Biochemist: The target is a bacterial HicA family toxin, from a type II toxin-antitoxin system.

Its sequence: MPRKIRELLRDLEKAGFKNRGGKGSHRNLEHSSGVRITISGKTGDDAKPYQEKEVKQKIQETES

The starting nanobody: EVQLLESGGGLVQPGGSLRLSCAASGFTDDHYFMSWVRQAPGKGPEWVSGIFIYYGIPYYARSVKGRFTISRDNSKNTLYLQMNSLRAEDTAVYYCARDNGDTGSVRSPDYYAYRGQGTLVTVSS

A model of the two together, with the target as the first chain:
Amino acid sequence: MPRKIRELLRDLEKAGFKNRGGKGSHRNLEHSSGVRITISGKTGDDAKPYQEKEVKQKIQETES
Amino acid sequence: EVQLLESGGGLVQPGGSLRLSCAASGFTDDHYFMSWVRQAPGKGPEWVSGIFIYYGIPYYARSVKGRFTISRDNSKNTLYLQMNSLRAEDTAVYYCARDNGDTGSVRSPDYYAYRGQGTLVTVSS
Repeated sequence: MPRKIRELLRDLEKAGFKNRGGKGSHRNLEHSSGVRITISGKTGDDAKPYQEKEVKQKIQETES
Repeated sequence: EVQLLESGGGLVQPGGSLRLSCAASGFTDDHYFMSWVRQAPGKGPEWVSGIFIYYGIPYYARSVKGRFTISRDNSKNTLYLQMNSLRAEDTAVYYCARDNGDTGSVRSPDYYAYRGQGTLVTVSS
């Protein structure tokens, strides 16, 4: 079952990413370590596989 | 209904090791963050370590990084905290806690208002 965009955003917030703004449904999130990710789509939309993979990788980059 | 039970605490000398366990039941999915939070006598709670169950990615407070290791055994629904090189300042009641899917600072001890009964770790010579 694919995750919803809002679940990816919640995971990013849990990992310490903060929303730095964006246009429309685009969101630019940044971690204090400097790791950045952009998430697009409505919060109720299903995430695409590439978004799930990118979120996992970016969260893993904040490990330390 | 989620239930959490901590165990493995005890008296240990400085430099020693202990392994804490948290038996968890009632979980219906793997999309949550679990943490260890400790409270020393006369002090407020302190977040120690946590792990994304879905991603398997661990996190540590600066005060314990390199000495403590968080891990899990999904087949037994058990969370572990391996504590090495223990110091007197690690003396505390240790609680495990689970987020309920809410957003917020999972590294904040106040985020975990609900937790198990705790297990006491005493580090003393």

Where is the site?

Structural biologist: Mainly on the target's helical stretches around R10 to A15 and V55 to T62, plus loop residues R3, E63 and S64. Numbering is sequential along each chain, with no antibody scheme. Every structure and outcome here comes from computational prediction, not measurement.

Biochemist: Take binder edits Y55N, I57L and Y59R. Y55 hydrogen-bonds to target D11, I57 rests against target I59, Q60 and E63, and Y59 hydrogen-bonds to target T62 and the I59 backbone. Upgrade or downgrade?

Structural biologist: A large predicted downgrade, with no reliable pose. Removing both tyrosines probably costs packing and hydrogen bonds, though the edits can't be separated. The starting design remains the reference, our best so far.

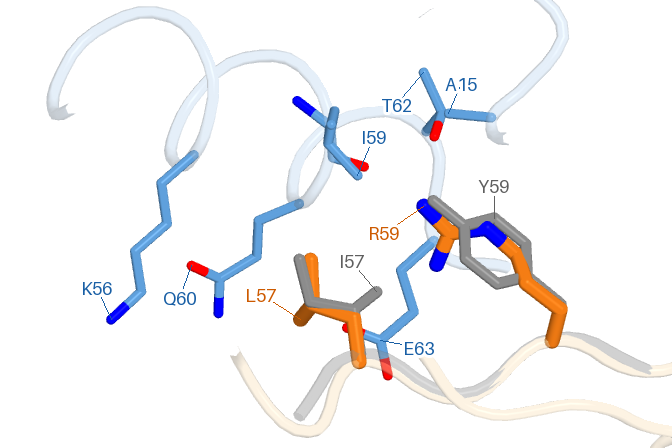
Y59R and I57L overlaid on the earlier pose near target I59, T62 and E63, with old side chains gray, new ones orange and target residues blue. Dashes in these pictures mark polar contacts in a single prediction; the description keeps to bonds found in a majority of the models.

Biochemist: Binder P58, in CDR2, lies against target E63. Does P58T send binding up, down or flat?

Structural biologist: Up, in the prediction, making this the reference. Threonine hydrogen-bonds to E63, and binder Y55 gains contact with target V55. Unlike proline, threonine can donate hydrogen bonds, which likely suits the glutamate.

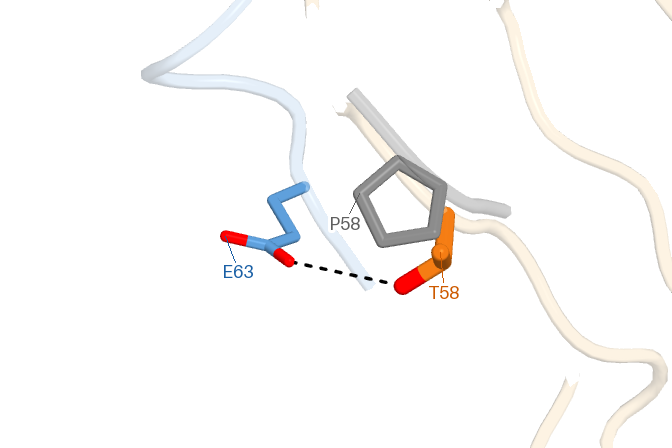
P58T beside target E63.

Biochemist: Binder H31, in CDR1, touches and hydrogen-bonds to target R3. Is H31Y harmful or helpful?

Structural biologist: Neither, apparently: predicted binding is similar, so the reference stays. Tyrosine still touches R3 without the hydrogen bond, and a few contacts elsewhere disappear. Perhaps packing is enough here.

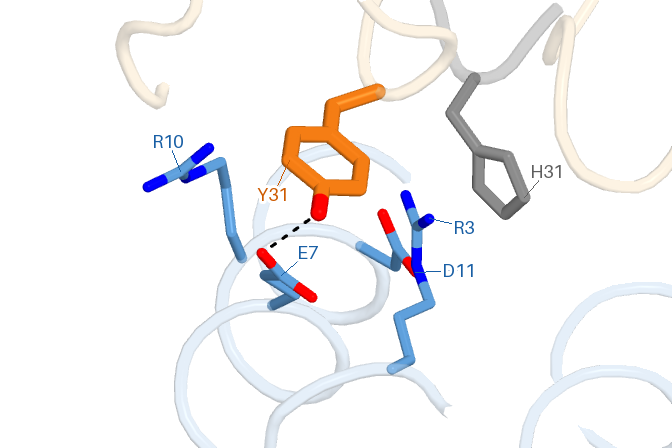
H31Y near target R3, R10 and D11.

Biochemist: Binder I57 sits against target I59, Q60 and E63. I57V: keep or toss?

Structural biologist: Keep; predicted binding improves, and this becomes the reference. Valine retains those neighbors, while binder T58 gains backbone hydrogen bonds to target E63 and S64. Shedding one carbon may let CDR2 settle against the target's tail.

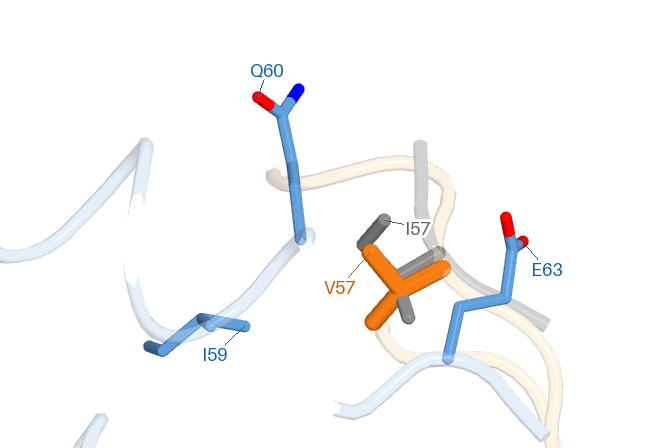
I57V against target I59, Q60 and E63.

Biochemist: Binder V57 holds that patch, while D102 and S105 in CDR3 make no lasting target contact. Does combining V57I, D102G and S105Y do anything to binding?

Structural biologist: Yes, it's predicted to weaken it. Y105 reaches target A15 and G16, but I57 loses target E63, and binder T58 loses its backbone bonds. Isoleucine may be undoing the closer fit, though this variant doesn't isolate it.

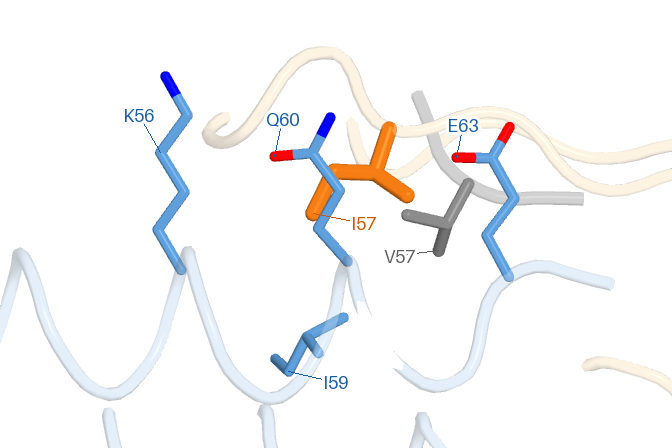
V57I near target K56, I59, Q60 and E63.

Biochemist: Now F33A, V57I and T103V. V57 has the same neighbors, F33 grazes target K14, and T103 brushes target E13. Will this variant bind worse?

Structural biologist: Yes, far worse by prediction, with no dependable pose to explain it. Losing the ring at 33 might remove support for the binding loops, compounding the extra bulk at 57.

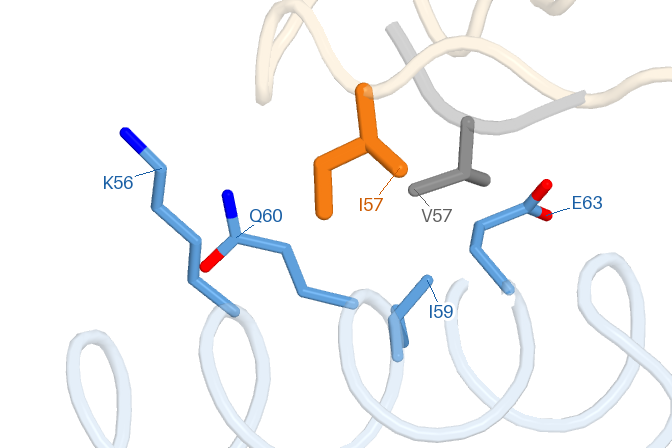
V57I with target K56, I59, Q60 and E63.

Biochemist: Binder H31 now contacts target R3, D11 and K14, F52 leans on the latter two, and G101 skims target R10 and K14. Are H31E, F52H and G101W together an upgrade or a downgrade?

Structural biologist: A steep computed downgrade, and the binder's placement is uncertain. Tryptophan might crowd CDR3, or the new polar groups might disrupt packing.

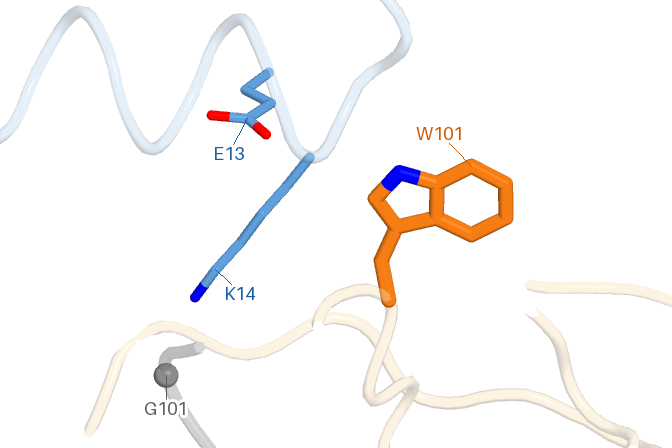
G101W overlaid on the earlier pose near target E13 and K14.

Biochemist: Consider F52L with D102G and S105Y. F52 touches target D11 and K14, while the other two lack steady partners. Up, down or flat?

Structural biologist: Predicted binding goes up, and all three enter the reference. L52 nestles against target K14 and A15, the backbones of G102 and binder G104 hydrogen-bond to target R10, and Y105 has no stable contact. Leucine may fit the helix better, and glycine may let CDR3 bend toward the arginine, but no edit earns sole credit.

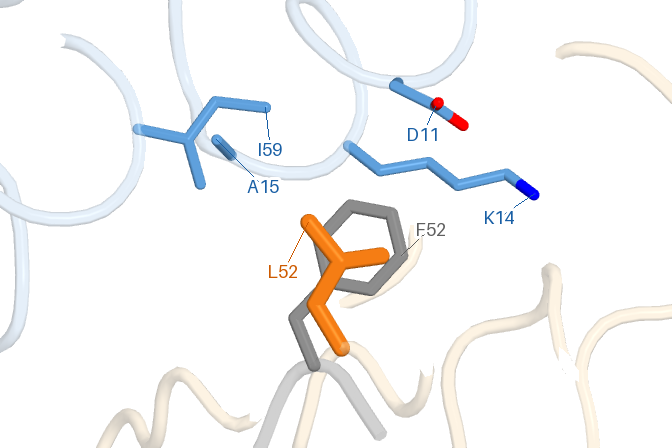
F52L among target D11, K14, A15 and I59.

Biochemist: Binder V57 still meets target I59, Q60 and E63. Is V57I alone harmful or helpful?

Structural biologist: Very harmful, according to the prediction. Isoleucine keeps those neighbors, but the hydrogen bonds from binder T58 to target E63 and binder G104 to target R10 disappear. The extra carbon seems to disturb the surrounding fit.

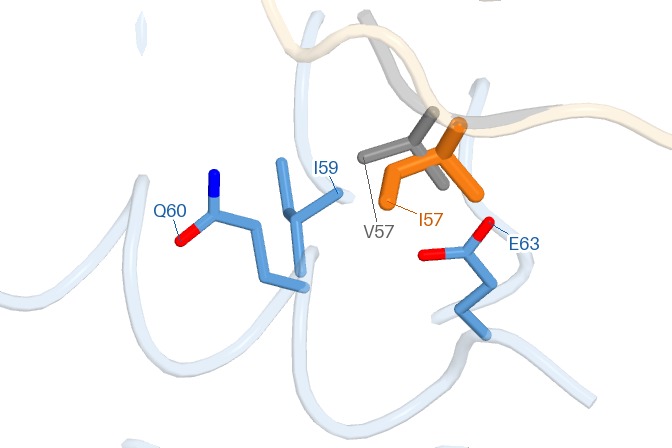
V57I beside target I59, Q60 and E63.

Biochemist: Binder R107, in CDR3, hydrogen-bonds to the backbone of target A15. Keep or toss R107W?

Structural biologist: Toss; modelled binding worsens. Tryptophan only grazes the target's K14, A15, G16 and H31, while binder G102, G104 and Y111 lose their bonds to target R10. Arginine's long reach probably helps anchor the loop.

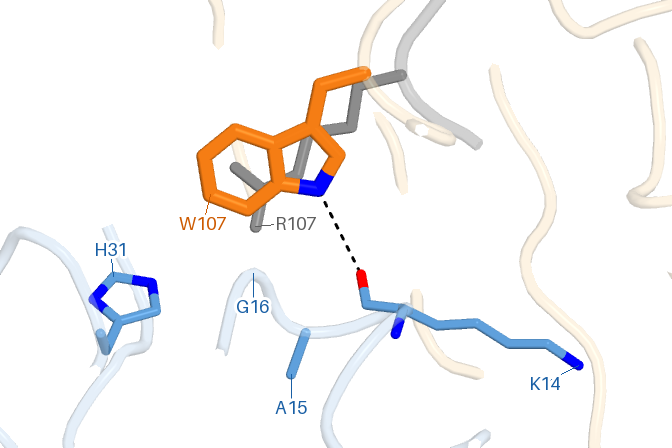
R107W near target K14, A15, G16 and H31.

Biochemist: Binder Y59 touches target A15 and hydrogen-bonds to target T62. Does Y59T do anything at all?

Structural biologist: Yes, it greatly weakens predicted binding. Threonine finds no steady partner, and contacts in CDR1 and CDR3 go too. It has a hydroxyl, but presumably lacks the reach.

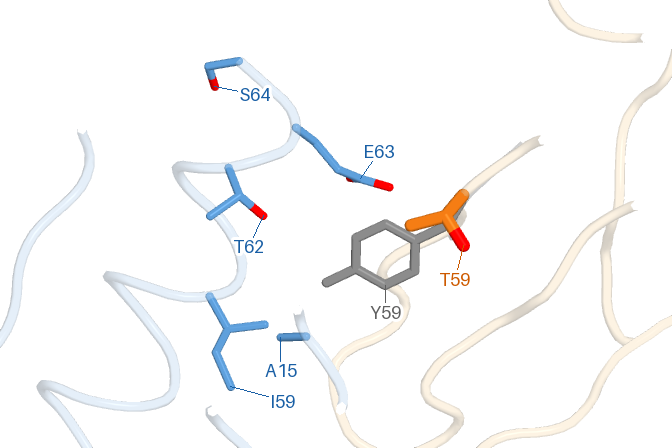
Y59T near target A15, I59 and T62.

Biochemist: Binder Y55 hydrogen-bonds to target D11 and lies against it and target V55, K56 and I59. Is Y55D going to bind worse?

Structural biologist: Yes, it's expected to be far worse, and no convincing pose emerges. Aspartate removes the broad ring and would put negative charge near D11, both plausible penalties.

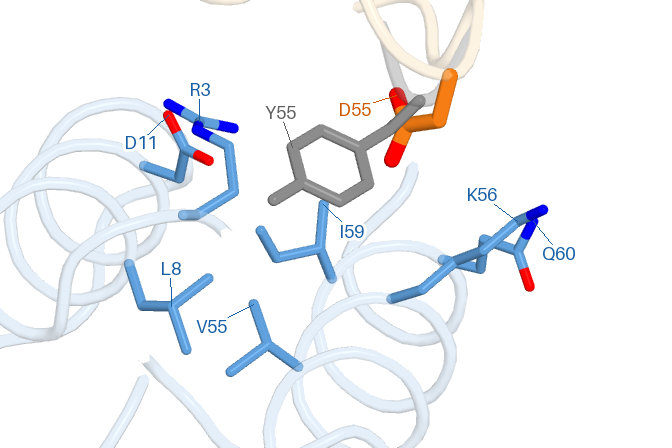
Y55D overlaid on the earlier pose near target D11, V55, K56 and I59.

Biochemist: Binder L52 contacts target K14 and A15, T58 bonds to target E63 and S64, and G104's backbone bonds to target R10. L52F, T58P and G104V: upgrade or downgrade?

Structural biologist: A major predicted downgrade, without a trustworthy pose. Proline removes hydrogen-bond donors, valine may restrict CDR3, and phenylalanine may fit less well, but their shares are unknown.

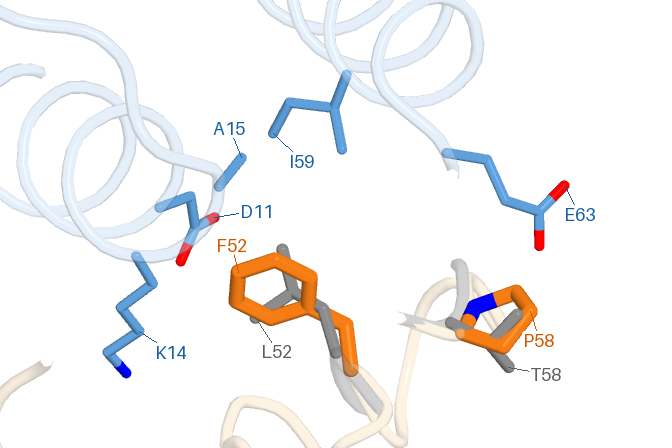
L52F and T58P overlaid on the earlier pose near target K14, A15 and E63.

Biochemist: Binder D99, in CDR3, forms a salt bridge with target K14. Up, down or flat for D99Y?

Structural biologist: Down, as modelled. Tyrosine hardly reaches the lysine, and CDR3 loses hydrogen bonds to target R10 and A15. The charge pair probably positions the loop too.

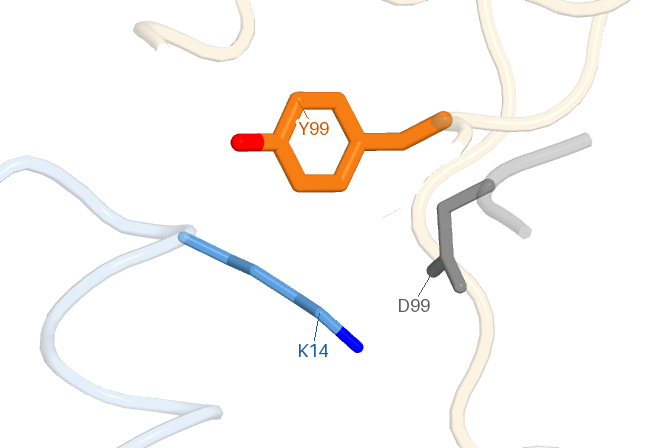
D99Y beside target K14.

Biochemist: What about V57M, Y59R and T103D? V57 meets target I59, Q60 and E63, Y59 spans target A15 and T62, and T103 brushes target R10. Harmful or helpful?

Structural biologist: Strongly harmful, the prediction suggests. M57 contacts target A15 and I59 instead, R59 keeps only the T62 bond, and D103 has no regular partner. Binder T58 also loses a bond to target E63. The longer side chains may unseat CDR2, though none is tested alone.

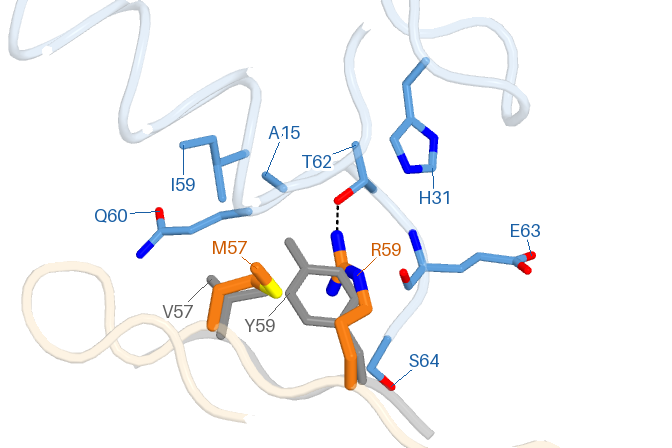
Y59R and V57M near target A15, I59, T62 and E63.

Biochemist: And Y59L, replacing the tyrosine that links target A15 and T62: keep or toss?

Structural biologist: Toss; computed binding falls sharply. The pose shifts, with leucine against target E63, and binder F33 and L52 lose their packing against target K14. Hydrophobicity alone seems unable to replace tyrosine's ring and distant hydroxyl.

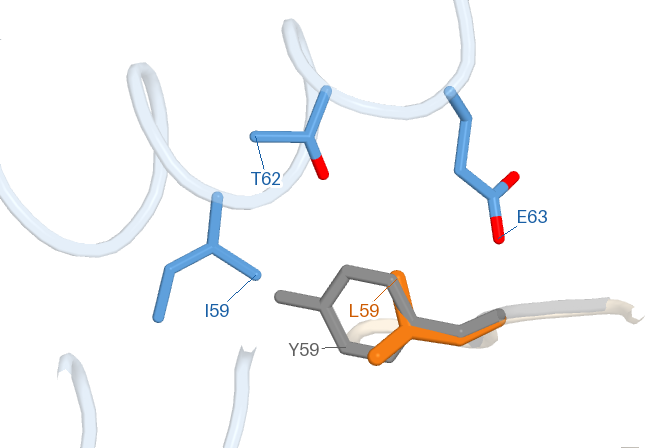
Y59L near target I59, T62 and E63, with the old binder overlaid on the new pose.

Biochemist: Which design comes out best?

Structural biologist: The one carrying F52L, I57V, P58T, D102G and S105Y. Its predicted binding is far better than the starting design's, with moderate confidence in the interface.

Its sequence: EVQLLESGGGLVQPGGSLRLSCAASGFTDDHYFMSWVRQAPGKGPEWVSGILIYYGVTYYARSVKGRFTISRDNSKNTLYLQMNSLRAEDTAVYYCARDNGGTGYVRSPDYYAYRGQGTLVTVSS

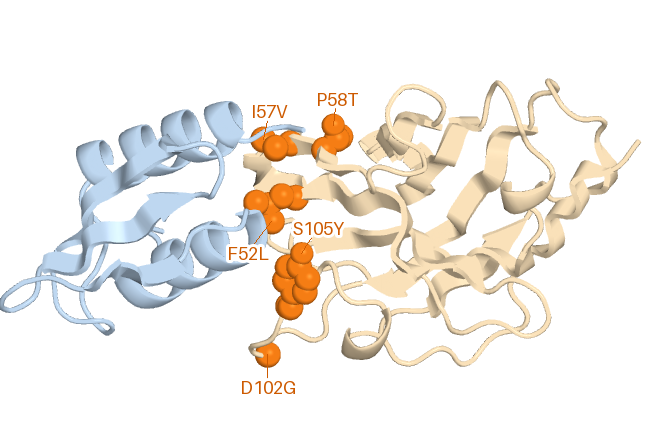
The final complex, with the target pale blue, the binder pale orange and side chains that differ from the start as orange spheres.

Biochemist: So what does this target want from a binder?

Structural biologist: In CDR2, the predictions favor tyrosine at 55 against target D11 and I59, and tyrosine at 59 reaching target T62. Between them, they favor compact valine at 57 and hydrogen-bonding threonine at 58, alongside the target's tail.

In CDR3, they favor aspartate at 99 for target K14 and arginine at 107 for the target's A15 backbone. Glycines at 102 and 104 offer backbone bonds to target R10, although they, like binder L52 and Y105, are supported only in combinations. The predictions argue against enlarging binder residue 57, shortening either of those CDR2 tyrosines, or trading CDR3's charged anchors for aromatic rings.